# Nanobody design against a DUF4189 domain-containing protein

The target is a DUF4189 domain-containing protein from Xanthomonas campestris.

Target sequence: MGNIQCIPDEPVAGSSESEPTKPLPDGEWIKTWGAIARASDNSVGATSGKPTKKDAEEEALRQCSTGGGINCKVELAYQNQCVSLANSIGGSGSGGIATGGSVREAEERALSKCSGGNKSGCEIVYSKCSLPEFNKF

Starting nanobody, numbered sequentially: QVKLEESGGGLVQAGGSLRLSCAASGRTDGIAITGWFRQTPGKERELVAAISWDGISTHYADSVKGRFTISRDNAKSTVYLQMNSLKPEDTAVYYCAAVAFPDGEEYWGPGTQVTVSS

Predicted structure:
């Protein structure tokens, strides 16, 4: 944690109560954001590691548009976790998108959501985690 | 919960090498980042090196860049710190720490002493 607990003043002469404070790191871990944007033709823009939700959403939209996507919209923003996107094989199903506390969990959930729950008709096409960053004080 | 345990510390001559290990047990599939910190008496713990769960992203403090290498073995849930060209100023207690998804909970090992004699 980056927070320093309030430390009592040093005891004056005649006081023996001294509780050592826990050592603190020279910084703190900051949660970061990722986002997925999708175009009308199902092309995707994605980002991770952004300091704010807004930054992640804007970058995902930029990536989607720069890749030639039309009518790009943010489909999902996520913080300090993993995301996975599944497509139906052959393109006839609805696909699936999910987050999780690990890539494995996100992928399992994305496949479960894809094509009415028939995982054998789906494939993972994107997996990423938005990792914490250490910011020095 | 995640439990971390360091090993590989000890006494070494300046110019020598040590390899620290940080073994993780418990719910390790949610670990986002594992890092090594070090602390000398009277100072804050400083980040020395960090590695992402997939091994792709690494970070090093400027004071150790080029001398220390962080790596991981996913099959063993273990992160290593290879410390080469050791200097007396590298003397410290080295702590392994991990940060978990999604809540950002931090886990710390008990620390291992590294002493570099001149």
């Amino acid at each position: 944690m980056g927070n320093i607990q309030c430390i009592p003043d040093e005891p004056v002469a005649g006081s023996s109560e001294s509780e050592p404070t826990k050592p603190l790191p020279d910084g703190e871990w900051i949660k970061t954001w990722g986002a997925i944007a999708r175009a009308s033709d199902n092309s995707v823009g994605a980002t991770s590691g952004k300091p704010t939700k807004k930054d992640a959403e804007e970058e995902a939209l930029r990536q989607c548009s720069t890749g030639g996507g039309i009518n790009c919209k943010v489909e999902l923003a996520y913080q300090n976790q993993c995301v996975s996107l599944a497509n139906s094989i052959g393109g006839s199903g609805s696909g699936g998108i999910a987050t999780g506390g690990s890539v494995r969990e996100a992928e399992e959930r994305a496949l479960s959501k894809c094509s009415g729950g028939n995982k054998s008709g789906c494939e993972i096409v994107y997996s990423k985690c938005s990792l914490p960053e250490f910011n020095k004080f | 919960q995640v439990k971390l345990e360091e090993s590989g510390g000890g006494l070494v001559q300046a110019g020598g090498s040590l390899r620290l290990s940080c073994a993780a047990s418990g719910r390790t599939d949610g670990i986002a980042i594992t890092g090594w910190f070090r602390q000398t008496p009277g100072k804050e713990r400083e980040l020395v090196a960090a590695i992402s769960w997939d091994g792709i992203s690494t970070h090093y403090a400027d004071s150790v860049k080029g001398r220390f290498t962080i790596s991981r073995d996913n099959a063993k849930s273990t992160v290593y710190l290879q410390m080469n060209s050791l200097k007396p100023e590298d003397t410290a207690v080295y702590y392994c720490a991990a940060v978990a998804f999604p809540d950002g909970e931090e886990y710390w090992g008990p620390g291992t002493q590294v002493t570099v004699s001149s």

All structures and outcomes here come from computed predictions of the interface, not from measurements of binding.

## Loop contacts with target Leu131, Lys31 and Arg104

Q: Binder Gly30 in CDR1 grazes target Gly101, and binder Ser57 in CDR2 grazes target Leu131. What do G30S and S57D do together?

A: They are predicted to boost binding, and this becomes the working design. Ser30 still only brushes Gly101, while Asp57 rests against Leu131. That closer fit may help, but neither mutation is tested alone.

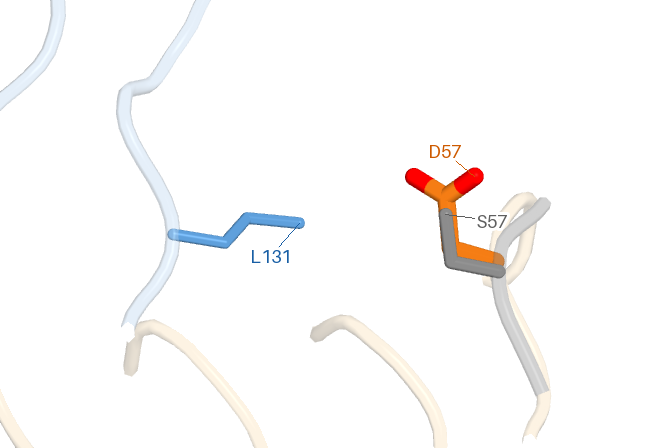
S57D beside target Leu131, with the old side chain gray, the new one orange and target residues blue. Here and below, any dashes link polar atoms that lie close in one sampled model; only those that persist from model to model count as bonds in the text.

Q: Binder Asp103 in CDR3 has a backbone hydrogen bond to target Lys31. How does D103S fare?

A: Predicted binding is greatly reduced, and no reliable pose emerges. Serine could make the same backbone bond, so aspartate may also offer charge attraction to the lysine or support for the loop.

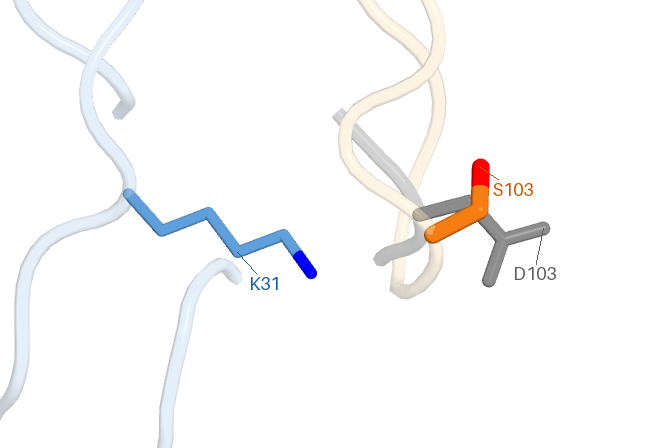
D103S and target Lys31.

Q: Binder Ser52 in CDR2 lies against target Leu131. What happens with S52P?

A: Predicted binding is essentially unchanged, so Ser52 stays. Proline keeps the Leu131 contact, suggesting that the serine hydroxyl is dispensable.

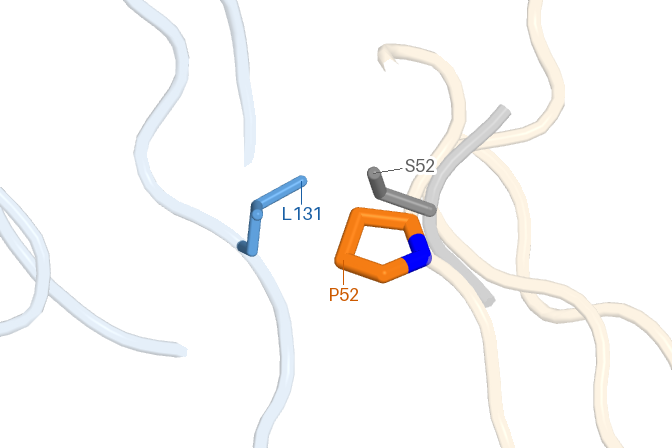
S52P next to target Leu131.

Q: What about S52L, which puts leucine where binder Ser52 meets target Leu131?

A: It is predicted to diminish binding sharply, leaving the nanobody's placement uncertain. Two leucines should pair well chemically, but this spot may only have room for a compact residue.

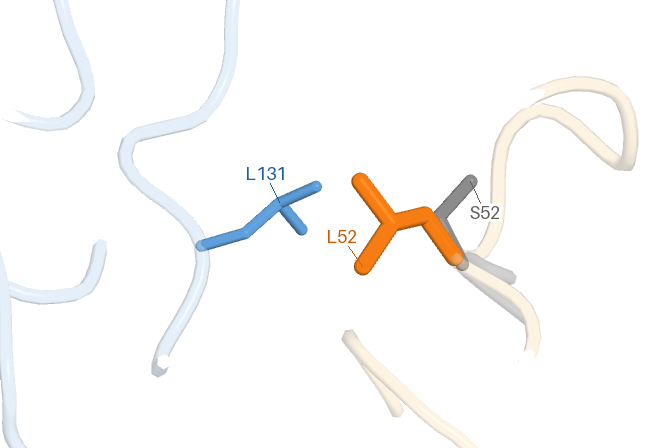
S52L overlaid on the earlier design's pose, with target Leu131.

Q: Binder Asp29 in CDR1 forms a salt bridge with target Arg104. What follows from D29L?

A: Predicted binding falls steeply, with no trustworthy model of the complex. Leucine is similar in size but uncharged, so losing the salt bridge is the likely cause.

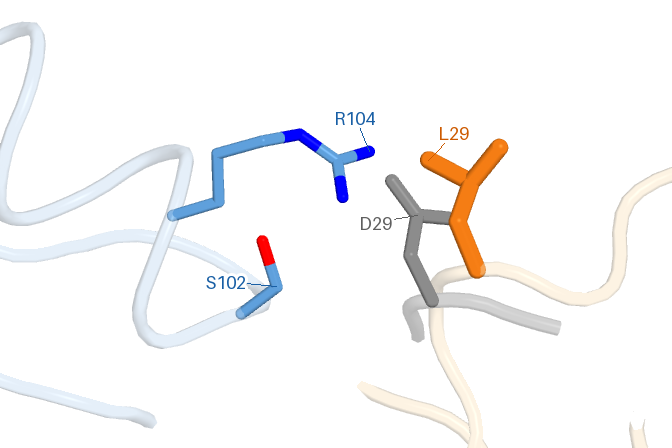
D29L overlaid on the earlier design's pose, with target Ser102 and Arg104.

## CDR3 and the surface around target Asn80

Q: Binder Phe101 nestles among target Asn80, Gln81, Cys82, Gly101, Cys129 and Leu131. What does F101I do?

A: Predicted binding is reduced. Isoleucine keeps Asn80, Gln81 and Gly101 and adds target Pro132, but loses both cysteines and Leu131. A branched chain probably fills this site less well than a flat ring.

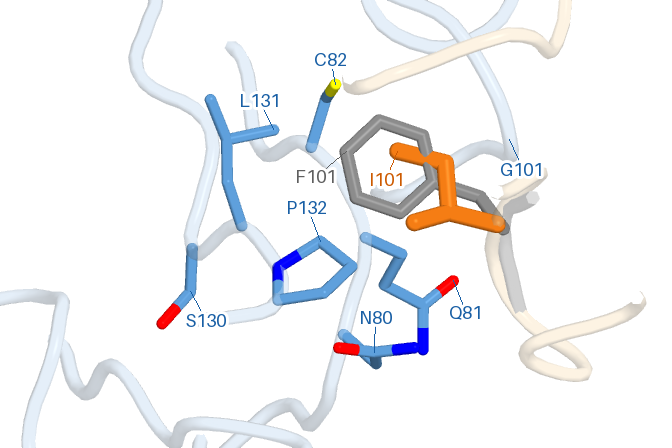
F101I among target Asn80, Gln81, Cys82, Gly101, Leu131 and Pro132.

Q: F101Y adds a hydroxyl to the binder ring that touches target Cys82 and Cys129. With what result?

A: The mutation is predicted to diminish binding greatly, and the pose becomes unreliable. The site may lack the space or the hydrogen-bond partner that a buried hydroxyl needs.

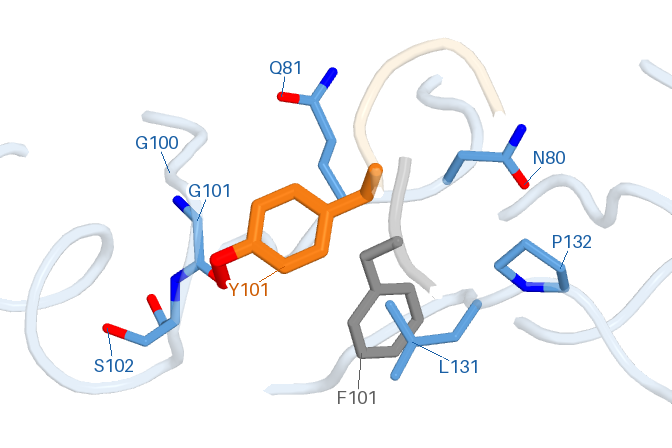
F101Y near target Asn80, Gln81, Gly101 and Leu131.

Q: Binder Pro102 touches target Gln81 and has a backbone hydrogen bond to target Asn80. How does P102L compare?

A: Predicted binding is greatly improved, making this the working design. Leu102 keeps those contacts and reaches target Gly101, adding a backbone hydrogen bond to target Lys31 and a backbone-to-backbone bond with Asn80. Unlike proline, leucine has a backbone NH to donate, which may matter alongside its extra packing.

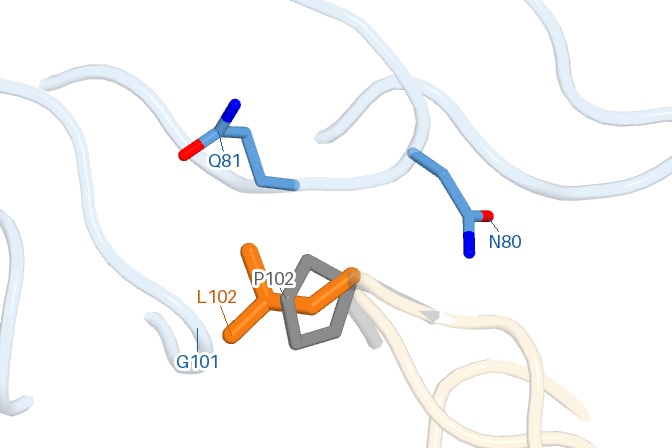
P102L with target Asn80, Gln81 and Gly101.

Q: Binder Phe101 still spans the target surface from Asn80 to Leu131. What is the effect of F101S?

A: Predicted binding drops heavily, and no dependable pose is found. A small polar side chain presumably leaves the ring's space empty.

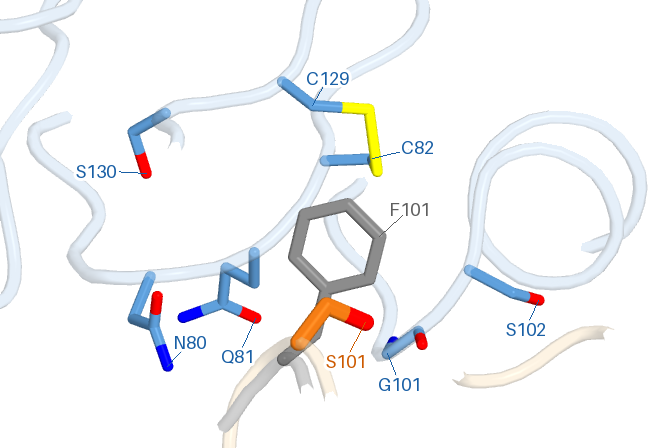
F101S overlaid on the earlier design's pose, near target Asn80, Gln81, Cys82 and Cys129.

Q: Binder Gly104 makes only glancing contact with target Lys31 and Asn80. What does G104F change?

A: Predicted binding is about the same, and Gly104 is kept. The ring lies against target Trp29, Ile30, Lys31 and Pro132, but binder Leu102 loses some hydrogen bonding to Lys31 and Asn80. Gains and losses may cancel.

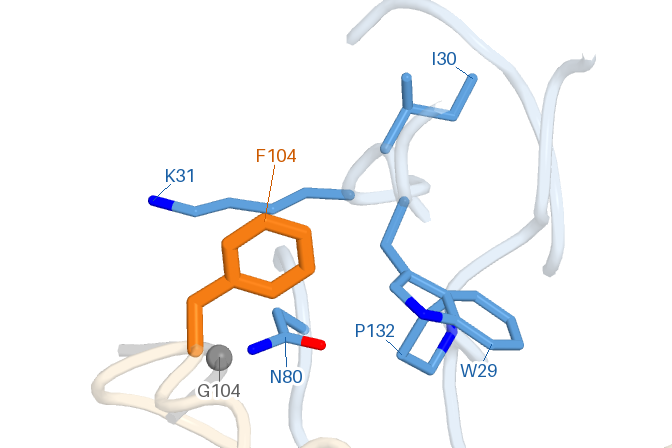
G104F with target Trp29, Ile30, Lys31, Asn80 and Pro132.

## Contacts across the three CDR loops

Q: Binder Ile33 in CDR1 touches target Trp29, Leu131 and Pro132, while binder Leu102 sits against target Gln81 and Gly101. How do I33T and L102Y fare together?

A: Predicted binding is much reduced. Tyr102 keeps leucine's contacts, adds target Gly100 and hydrogen-bonds to the Gly101 backbone, but Thr33 retains only Trp29. Lost nonpolar packing at position 33 is a plausible cause, though the tyrosine could share the blame.

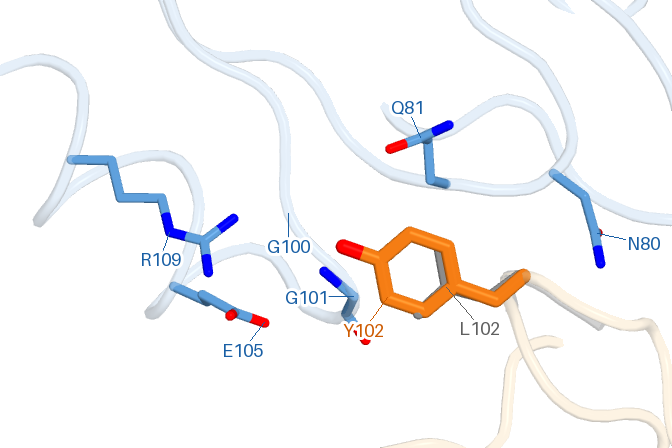
L102Y near target Asn80, Gln81, Gly100 and Gly101.

Q: Binder Ser30 skims target Gly101, and binder Ala32 touches target Pro132. What comes of S30N with A32I?

A: The pair is predicted to diminish binding substantially. Asn30 has no stable contact, while Ile32 adds target Asn80, Gln81 and Leu131. The nanobody shifts, and binder Trp53 leaves target Val103. Isoleucine's bulk may displace it, although the mutations are not separated.

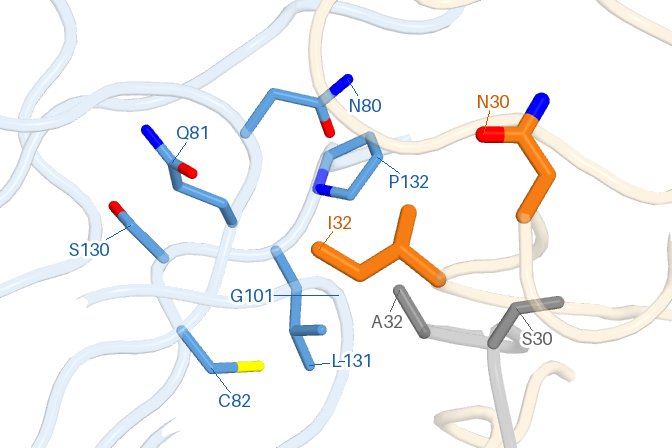
A32I and S30N, with target Asn80, Gln81, Gly101, Leu131 and Pro132.

Q: Binder Phe101 and Leu102 both contact target Asn80, Gln81 and Gly101. What if F101Y is combined with L102E?

A: Predicted binding is far weaker, and the pose is unresolved. F101Y does similar harm alone in an earlier design, so this says little about glutamate.

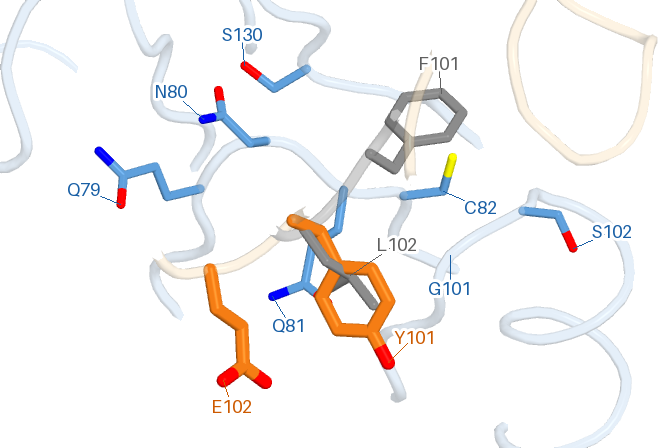
F101Y and L102E near target Asn80, Gln81, Cys82 and Gly101.

Q: In the working design, binder Ser52 only just reaches target Leu131. What does S52W do?

A: Predicted binding suffers badly. Trp52 presses on Leu131 and hydrogen-bonds to the backbone of target Pro132, but binder Ile33 loses Leu131 and binder Leu102 loses its bond to target Lys31. As with leucine, extra bulk here seems to disturb the fit.

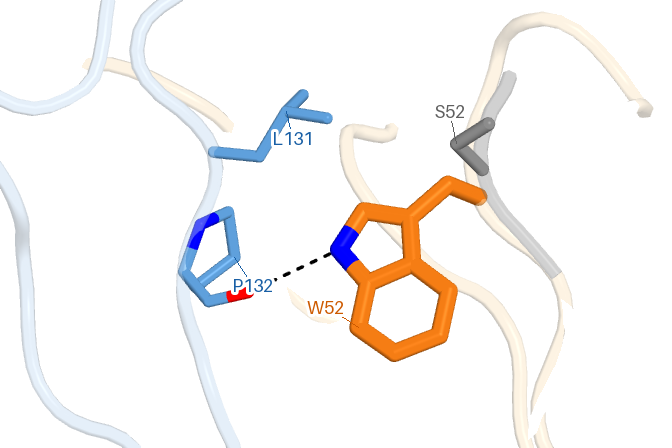
S52W with target Leu131 and Pro132.

Q: Binder Asp29 touches target Ser102 and pairs with target Arg104, while binder Gly104 grazes target Lys31 and Asn80. How do D29T and G104N perform?

A: They are predicted to diminish binding. Thr29 only brushes target Gly101 and Ser102, and Asn104 finds no lasting partner. The salt bridge disappears, as do CDR3 hydrogen bonds to Lys31, and either loss could contribute.

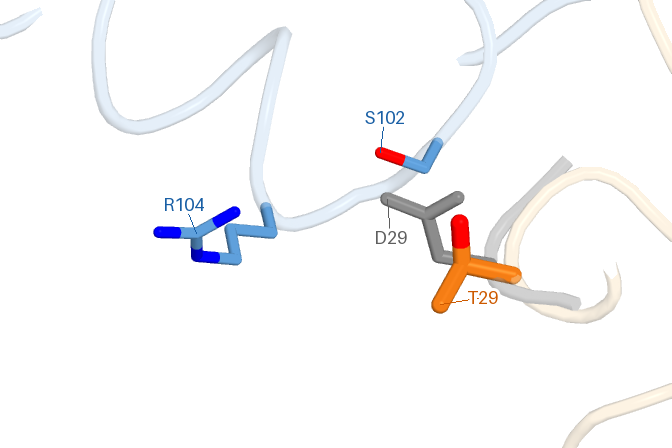
D29T with target Ser102 and Arg104.

Q: Binder Trp53 in CDR2 covers target Val103 and Cys129, and binder Phe101 also touches Cys129. What happens with W53L and F101V?

A: Predicted binding is severely reduced, with no convincing pose. Smaller side chains probably leave this patch poorly covered, but tryptophan's own contribution is not isolated.

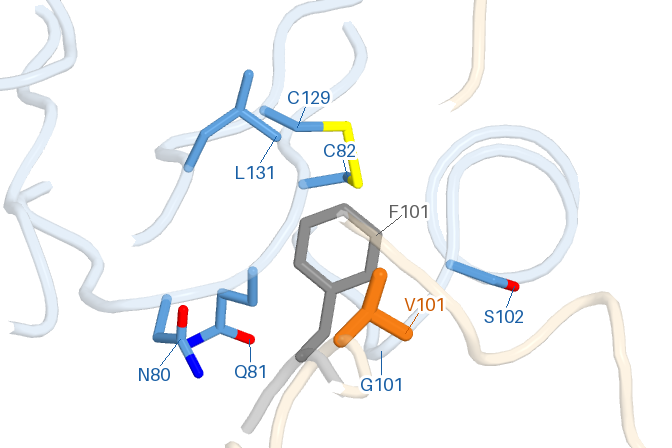
F101V overlaid on the earlier design's pose, near target Gln81, Cys82, Cys129 and Leu131.

Q: Binder Ala100 and Leu102 both hydrogen-bond through their backbones to target Asn80. What is the result of A100L with L102P?

A: Predicted binding is reduced. Both positions keep a bond to Asn80, but Pro102 loses the backbone-to-backbone pairing and the contacts with target Lys31, Gln81 and Gly101. This fits the earlier gain from P102L, leaving the effect of Leu100 unclear.

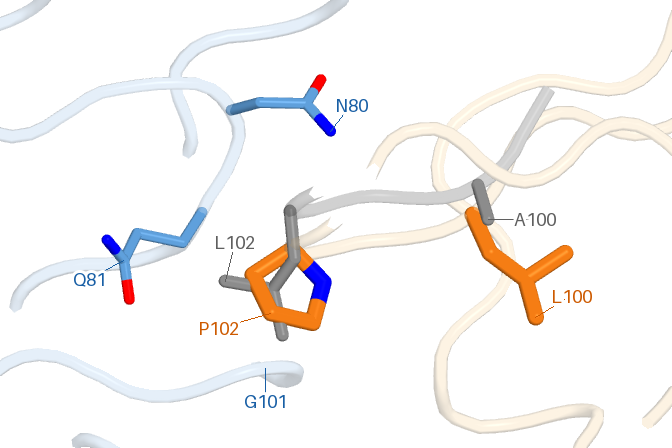
L102P and A100L, with target Asn80, Gln81 and Gly101.

Q: Binder Ser30 lightly touches target Gly101. How does S30T compare?

A: Predicted binding is effectively unchanged, so Ser30 remains. Threonine makes the same faint contact, suggesting that its added methyl has little to do.

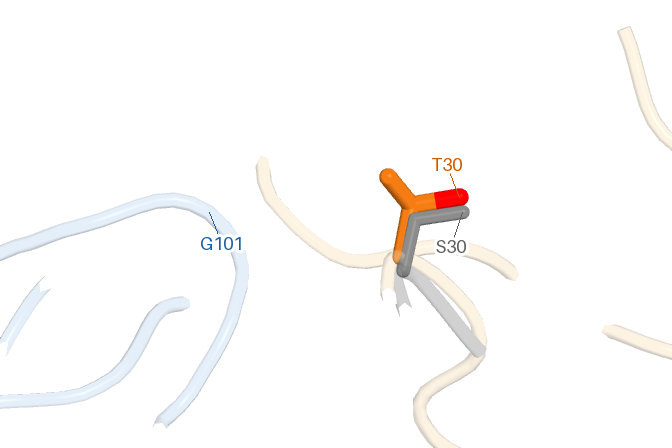
S30T beside target Gly101.

## The complex and the target's preferences

The best design carries G30S, S57D and P102L. Its modelled interface is confident, and its predicted binding is greatly improved over the start.

Final nanobody: QVKLEESGGGLVQAGGSLRLSCAASGRTDSIAITGWFRQTPGKERELVAAISWDGIDTHYADSVKGRFTISRDNAKSTVYLQMNSLKPEDTAVYYCAAVAFLDGEEYWGPGTQVTVSS

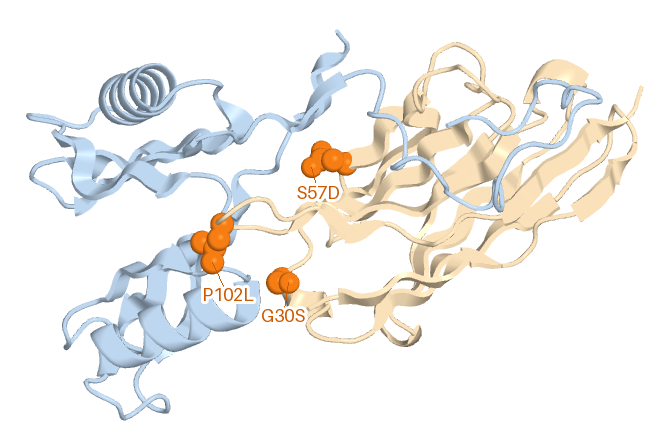
The final complex, with the target pale blue, the binder pale orange and the side chains that differ from the start as orange spheres.

In CDR3, the predictions favor phenylalanine at binder position 101, lying among target Asn80, Gln81, Cys82, Cys129 and Leu131. They prefer leucine to proline at 102, where the backbone pairs with Asn80, and aspartate to serine at 103, near target Lys31.

In the other loops, they favor binder Asp29 opposite target Arg104 and a compact residue at 52. Paired mutations give weaker support for keeping binder Ala32 small, Ile33 nonpolar and Trp53 aromatic. The framework also contributes, with binder Phe37 against target Pro25, Trp29 and Phe134, and the backbone of binder Arg45 bonded to target Leu24 and Asp26, though neither position is varied.

The predictions argue against removing the charge at binder position 29 or 103, shrinking or hydroxylating the ring at 101, and adding bulk at 52. New contacts offer little predicted benefit when they come at the cost of existing ones.